# Designing a minibinder for the putative monooxygenase ydhR from Pseudonocardia

Target: MAAMQTFVITFRLHDMTDDGYRALRDELAPAFAELPGLLATVWLADAATGTFGGVHLFTDTGAADAFAESRLFRTVVLCPHLADLRVQRFTVDETTTRRTQPGIRIVPTGAITLWPTAGTRSG

Starting binder: GEEDFEDEEGRRDRRFGGGDSDDRRREKREALRRFQDKYYDKFERLQERFKRYRKNGGSNSEEYRAFLDDLQKFREEFLEEYRKFKRKN

Structure prediction before any mutation:
Amino acid sequence: MAAMQTFVITFRLHDMTDDGYRALRDELAPAFAELPGLLATVWLADAATGTFGGVHLFTDTGAADAFAESRLFRTVVLCPHLADLRVQRFTVDETTTRRTQPGIRIVPTGAITLWPTAGTRSG
Amino acid sequence: GEEDFEDEEGRRDRRFGGGDSDDRRREKREALRRFQDKYYDKFERLQERFKRYRKNGGSNSEEYRAFLDDLQKFREEFLEEYRKFKRKN
């Protein structure tokens, strides 16, 4: 069974304005989008605590490993403006995830479809 | 190597601009570059060790967990040294 993987990366900001972080995200987003095997990224924000981050879903273990070995990952880890950086990795429980995403369909072969025509069933 | 310079304030010391001030800015920029290069090299070596283990032994979750632990320690060291670097420069 191919195991989808997810990274949960969180941090706070240090010596960086809100506009500076927005510019950083705009610069990083295309690089993440080009990662082989990245299925989706959910960017996180919590203004009350000043905590930000991303949840990055990969199609399998190999894609997740390649991200951890990438220059993009080095750029994130060595950014001094990301205080309290936490990097966690999980295997996705695909069955439960599928049941809880009515607007998102994760198929057993790793494809994700985000769309307004939820509730489609094929059969 | 050229990615080191864009985030520093770009300075072109021409004109007179109070020579001691310009020299100090140049020295700070060069010191920051050396600091960044040092840690980029260290981290790349950590990633290469992980890549080598993966290729030689296939998927090994124990080694991947060790890599994540090493990364956490490396990040803590980097930030500690970055704070010391900023206080001196």

Every structure and outcome here comes from computational prediction, and none from measurement.

## 1. Q72I/F78L

Problem: In the binder's second helix, Q72 hydrogen-bonds to the backbone of target L85, and F78 rests on target L78 and P80. What's the predicted effect of Q72I/F78L on binding?

Solution: Negative, and the starting design remains the running best. The candidate cannot be placed reliably. Isoleucine's side chain cannot hydrogen-bond and leucine offers less surface than phenylalanine, so either edit could be responsible.

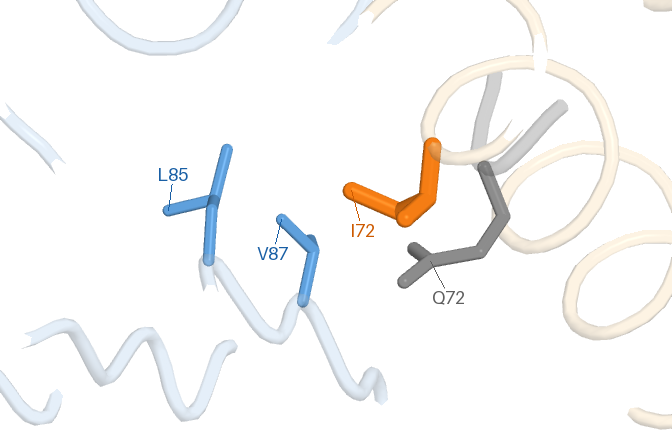
Q72I beside target L85 and V87, with the old side chain gray, the new one orange and target residues blue. Each close-up shows one of several predicted models, with close polar atoms joined by dashes; the text follows the consensus of the predictions, so the two can differ.

## 2. L71F

Problem: Binder L71, in the second helix, sits against target F73 and V77. How does L71F stack up against the running best on predicted binding?

Solution: Behind it, so the edit is dropped. No dependable complex emerges. The patch is hydrophobic, but a rigid aromatic ring may be too bulky for it.

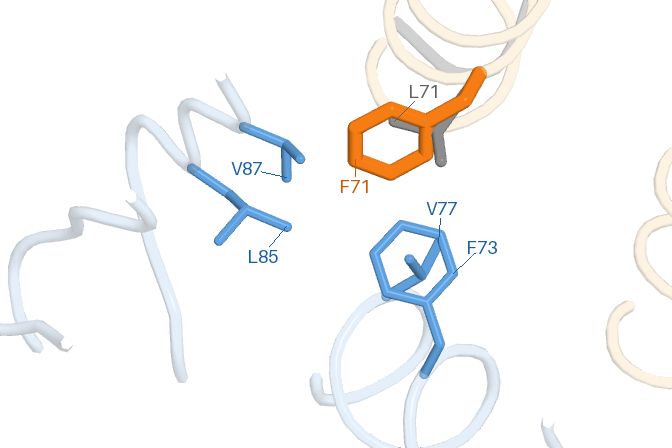
L71F with target F73, V77, L85 and V87.

## 3. Y39N/Q47I/R54K/R75S

Problem: In the binder's first helix, Y39 grazes target L78, Q47 hydrogen-bonds to target R74 and the backbone of A68 and S70, and R54 forms salt bridges with target D65 and E69. In its second, R75 hydrogen-bonds to the target backbone at V77, C79 and L82. How does Y39N/Q47I/R54K/R75S affect predicted recognition of the target?

Solution: Recognition suffers, and the edits are discarded. The binding mode becomes uncertain. Isoleucine cannot make glutamine's bonds and serine lacks arginine's reach, but no single edit can be blamed.

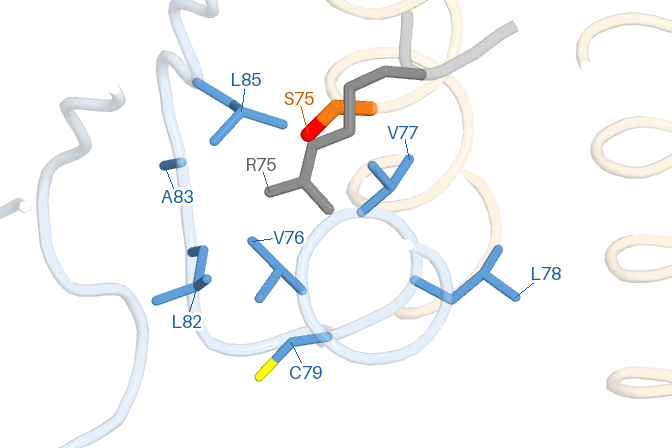
R75S with target V77, C79, L82 and L85.

## 4. Q47R/F67H

Problem: Binder Q47 bonds to target A68, S70 and R74, while binder F67, in the second helix, only brushes target A68. What does Q47R/F67H do to predicted binding?

Solution: The effect is strongly negative, and neither edit stays. The model finds no convincing placement. The new arginine might repel target R74, though the more polar histidine could also contribute.

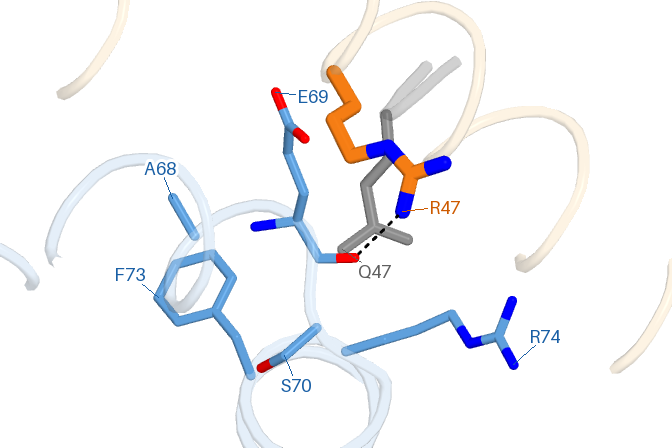
Q47R with target A68, E69, S70 and R74.

## 5. Y40L

Problem: Binder Y40, in the first helix, lies against target L78. Where does Y40L stand against the running best on predicted binding?

Solution: Behind it, so tyrosine stays. The complex is poorly defined. Leucine may give up some of the ring's packing without offering a polar interaction in return.

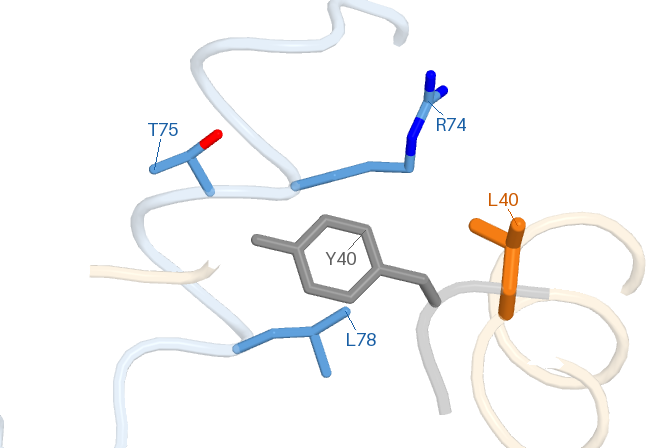
Y40L with target R74, T75 and L78.

## 6. E44R/Q47H/S59E/K86R

Problem: Binder E44 and Q47 both touch target R74, binder loop residue S59 has no lasting contact, and binder K86 pairs with target D15. What happens to predicted recognition with E44R/Q47H/S59E/K86R?

Solution: It suffers, and the running best stands. The binder's position is unresolved. Reversing a charge beside target R74 and disturbing the bonds of binder Q47 are both plausible causes.

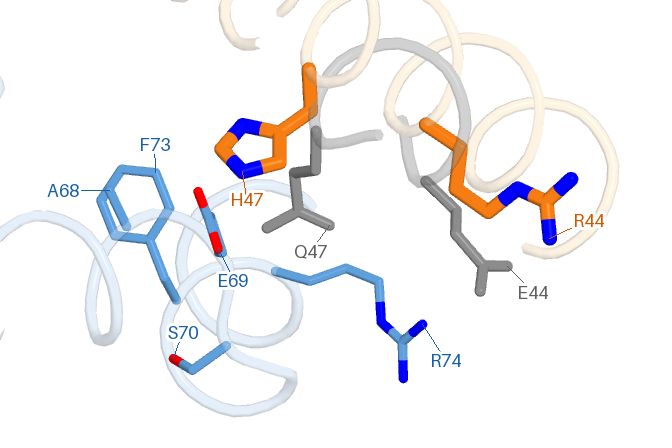
Q47H and E44R with target A68, S70 and R74.

## 7. Y40E

Problem: Binder Y40 still has target L78 as its partner. What's the predicted effect of Y40E on binding?

Solution: Positive, and this becomes the running best. Glutamate forms salt bridges with target R71 and R74 while still touching L78, although binder R75 stops packing against target V77. Charge pairing probably explains why glutamate helps where leucine does not.

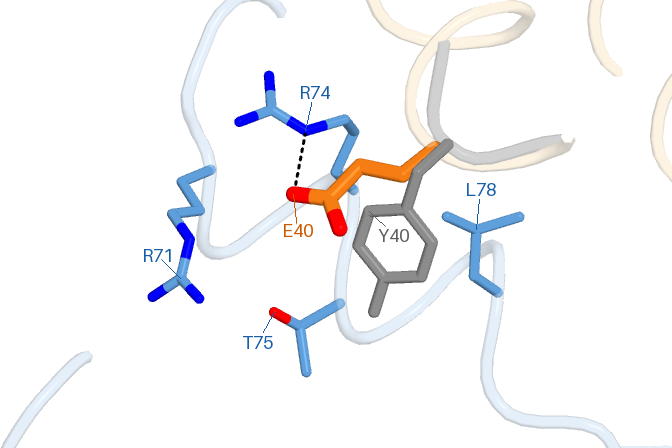
Y40E with target R71, R74 and L78.

## 8. Q47I/Y82F

Problem: Binder Q47 holds target A68, S70 and R74, and binder Y82, late in the second helix, leans on target P80. How does Q47I/Y82F compare with the running best on predicted binding?

Solution: Far behind it, and both edits are dropped. No trustworthy arrangement appears. Losing glutamine's hydrogen bonds may matter, but the effect of removing tyrosine's hydroxyl cannot be separated out.

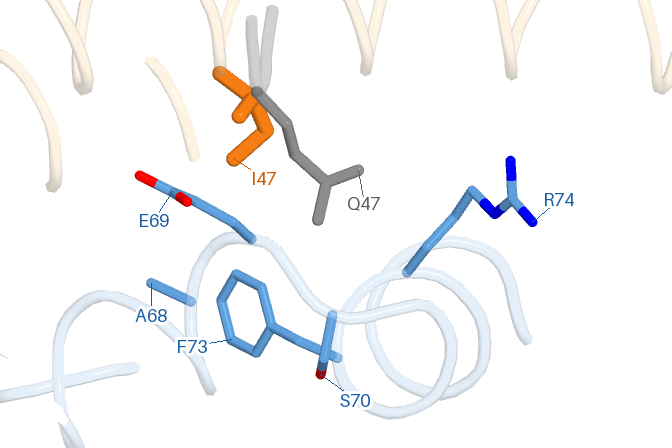
Q47I with target A68, E69, S70 and R74.

## 9. R12Y/N60R

Problem: Neither binder R12, in a loop, nor binder N60, in the second helix, touches the target consistently. How does R12Y/N60R change predicted recognition?

Solution: Recognition improves, and both edits carry forward. Binder R60 makes a salt bridge with target D65, Y12 finds no steady partner, and Q47 loses its packing against target R74. The new charge pair is the likelier cause, though it is not tested alone.

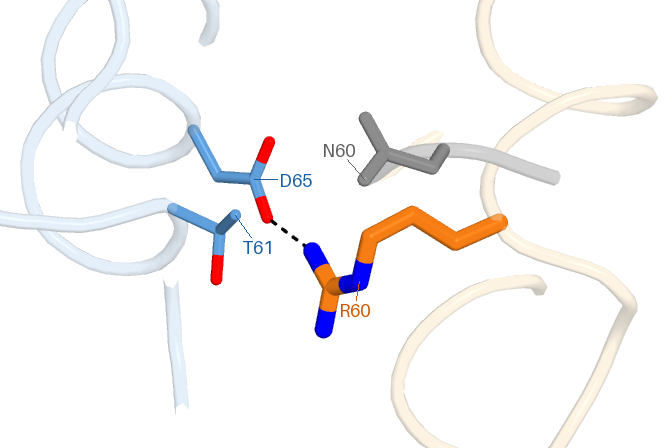
N60R with target T61 and D65, the old binder laid onto the new pose.

## 10. Q47I/R60H/Y64V/R75N

Problem: Binder Q47 and R75 bond to the target backbone, binder R60 pairs with target D65, and binder Y64 rests on target F7 and R89. What's the predicted effect of Q47I/R60H/Y64V/R75N on binding?

Solution: Neutral, so the running best is unchanged. Binder I47 only packs against target E69, H60 loses the salt bridge, V64 loses target F7, and N75 keeps just the backbone bond to target V77. Packing elsewhere shifts, with gains at target D65, V87 and Q88 alongside losses. The contacts do not explain the tie, but it suggests that binder Q47 is not always essential.

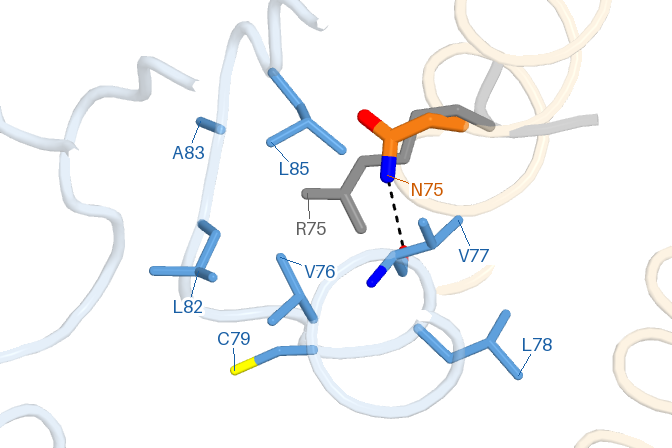
R75N with target V77, C79, L82 and L85.

## 11. G19E/Q36F/F50W/F78Y

Problem: In the binder's first helix, G19 and Q36 lack stable contacts and F50 touches target E69. Binder F78 covers target L78 and P80. How does G19E/Q36F/F50W/F78Y stack up on predicted binding?

Solution: Ahead of the running best, which it replaces. Binder Y78 gives up target P80 but hydrogen-bonds to the backbone of target L78 while still packing there. Binder W50 just grazes target A68, E19 and F36 remain unengaged, and L71 gains target V87. The added hydroxyl may help, but credit belongs to the group.

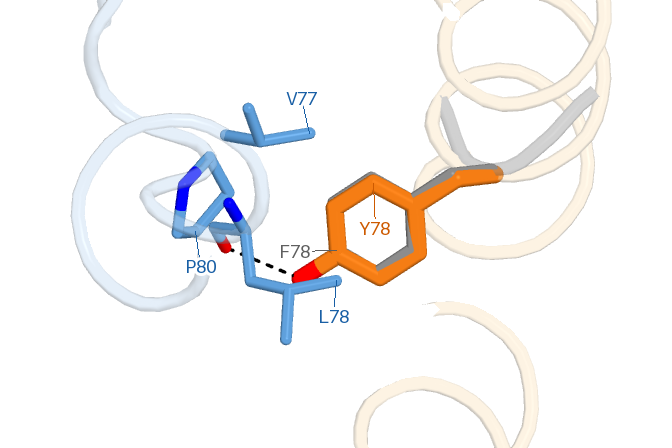
F78Y with target V77, L78 and P80.

## 12. R75N

Problem: Binder R75 bonds to the target backbone at V77, C79 and L82 and lies against target L85. What does R75N alone do to predicted recognition?

Solution: Recognition suffers, so arginine stays. Asparagine keeps target V77 and L85 but loses C79 and L82, even as binder F36 and L79 pick up target P80. It is probably too short to span this stretch of backbone, a cost that the other edits in candidate 10 may mask.

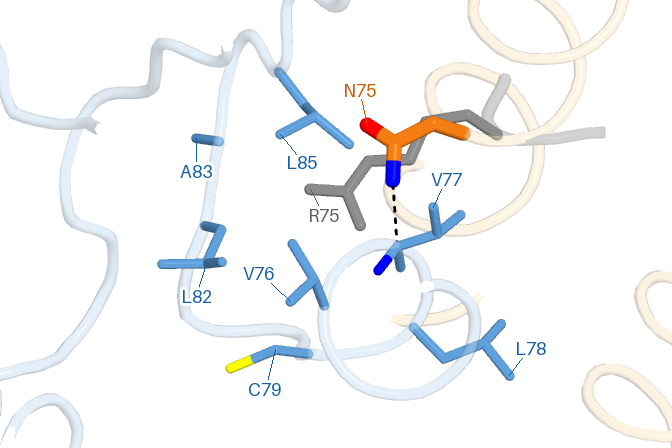
R75N with target V77, C79, L82 and L85.

## 13. L71I

Problem: Binder L71 now touches target F73, V77 and V87. What's the predicted effect of L71I on binding?

Solution: Neutral, and leucine is retained. Isoleucine keeps target F73 and V77 but misses V87, while binder F36 and L79 gain target P80. Taken with L71F, this suggests that the site accepts a different branching pattern more readily than extra bulk.

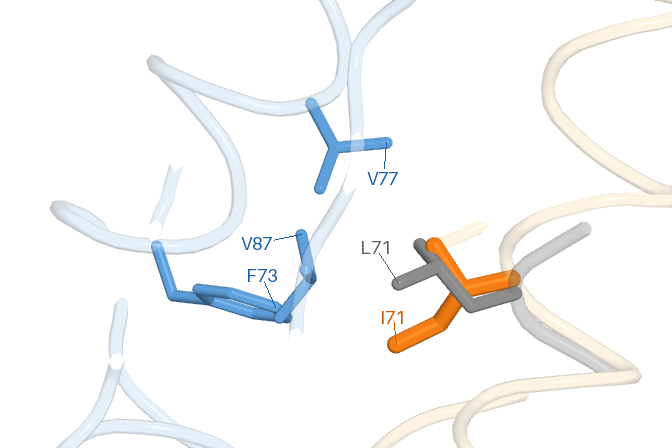
L71I with target F73, V77 and V87.

## 14. F43L/K88E

Problem: Binder F43, in the first helix, meets target F73, R74 and V77, while binder K88, near the C-terminus, has no regular partner. How does F43L/K88E compare with the running best on predicted binding?

Solution: Ahead of it, and both edits are kept. Leucine trades target F73 for L78, and binder E88 stays unengaged. Binder R75 regains packing with target V77, binder L79 reaches target P80, and binder L71 loses target V87. The smaller side chain may let the helices settle closer, though the added negative charge could also matter.

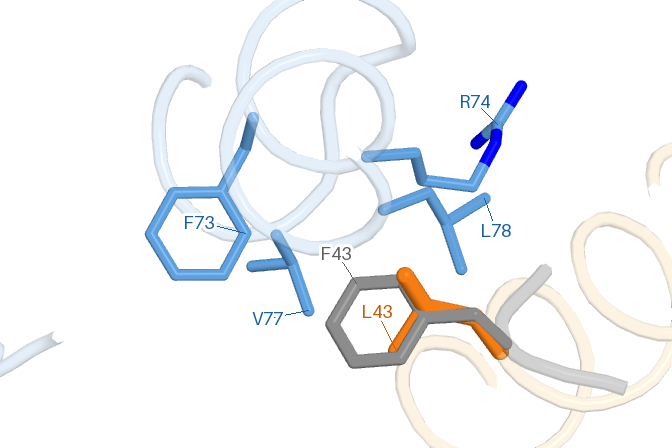
F43L with target F73, R74, V77 and L78.

## 15. K51I

Problem: Binder K51, in the first helix, lies against target E69. How does K51I affect predicted recognition?

Solution: Recognition suffers, and the edit is dropped. Isoleucine still touches target E69, but binder F67 and L68 lose target F73 and V87, respectively. Lysine's charge probably suits this acidic neighbour even without a modelled salt bridge.

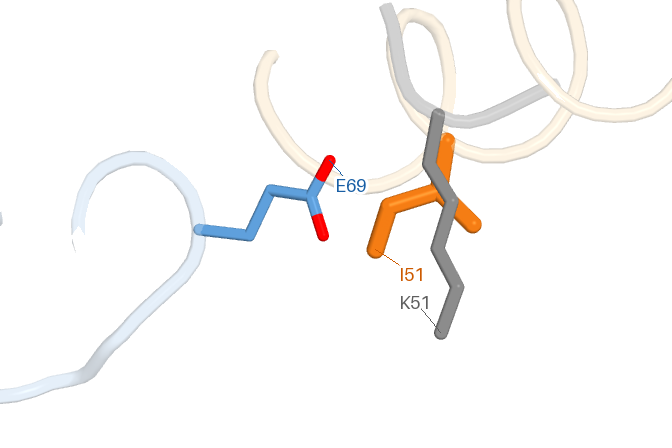
K51I with target E69.

## 16. R54E

Problem: Binder R54 forms salt bridges with target D65 and E69. What's the predicted effect of R54E on binding?

Solution: Strongly negative, so arginine remains. Glutamate puts a negative charge beside both acidic target residues, and binder F67 loses target F73. Attraction most likely turns into repulsion.

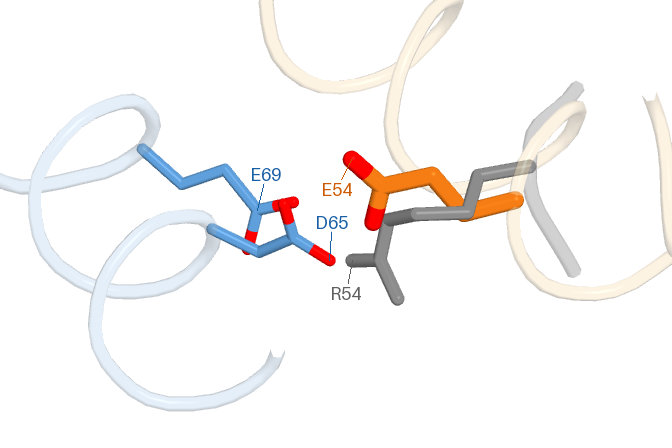
R54E with target D65 and E69.

## What the target wants from a binder

Candidate 14 is the best design overall, with a confidently modelled interface and far better predicted binding than the start. It carries R12Y/G19E/Q36F/Y40E/F43L/F50W/N60R/F78Y/K88E.

Final binder: GEEDFEDEEGRYDRRFGGEDSDDRRREKREALRRFFDKYEDKLERLQERWKRYRKNGGSRSEEYRAFLDDLQKFREEYLEEYRKFKREN

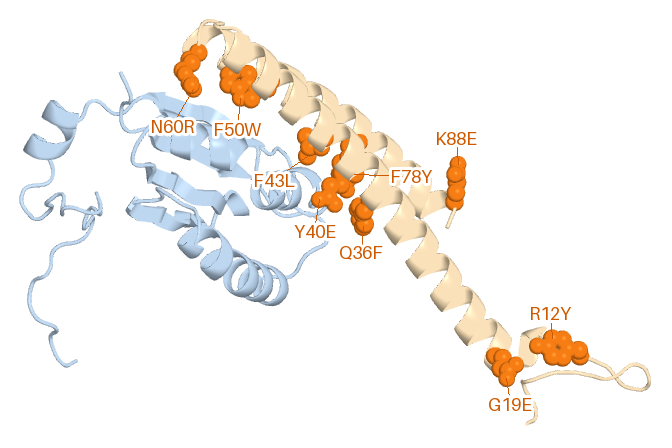
The final complex, with the target pale blue, the binder pale orange and side chains that differ from the start as orange spheres.

The predictions favor matching the charges along the target's helical surface. Binder E40 faces target R71 and R74, while binder K51, R54 and, less certainly, R60 suit the acidic patch of target D65 and E69.

They also favor medium-sized aliphatic side chains against the hydrophobic patch of target F73, V77 and L78: leucine or isoleucine at binder position 71, and probably leucine at 43. Hydrogen bonds to the target backbone come from binder R75, Q47 and Y78, with only the arginine supported by an edit made alone.

The predictions argue against an acid at binder position 54, isoleucine at 51, leucine at 40, phenylalanine at 71 and a short side chain at 75.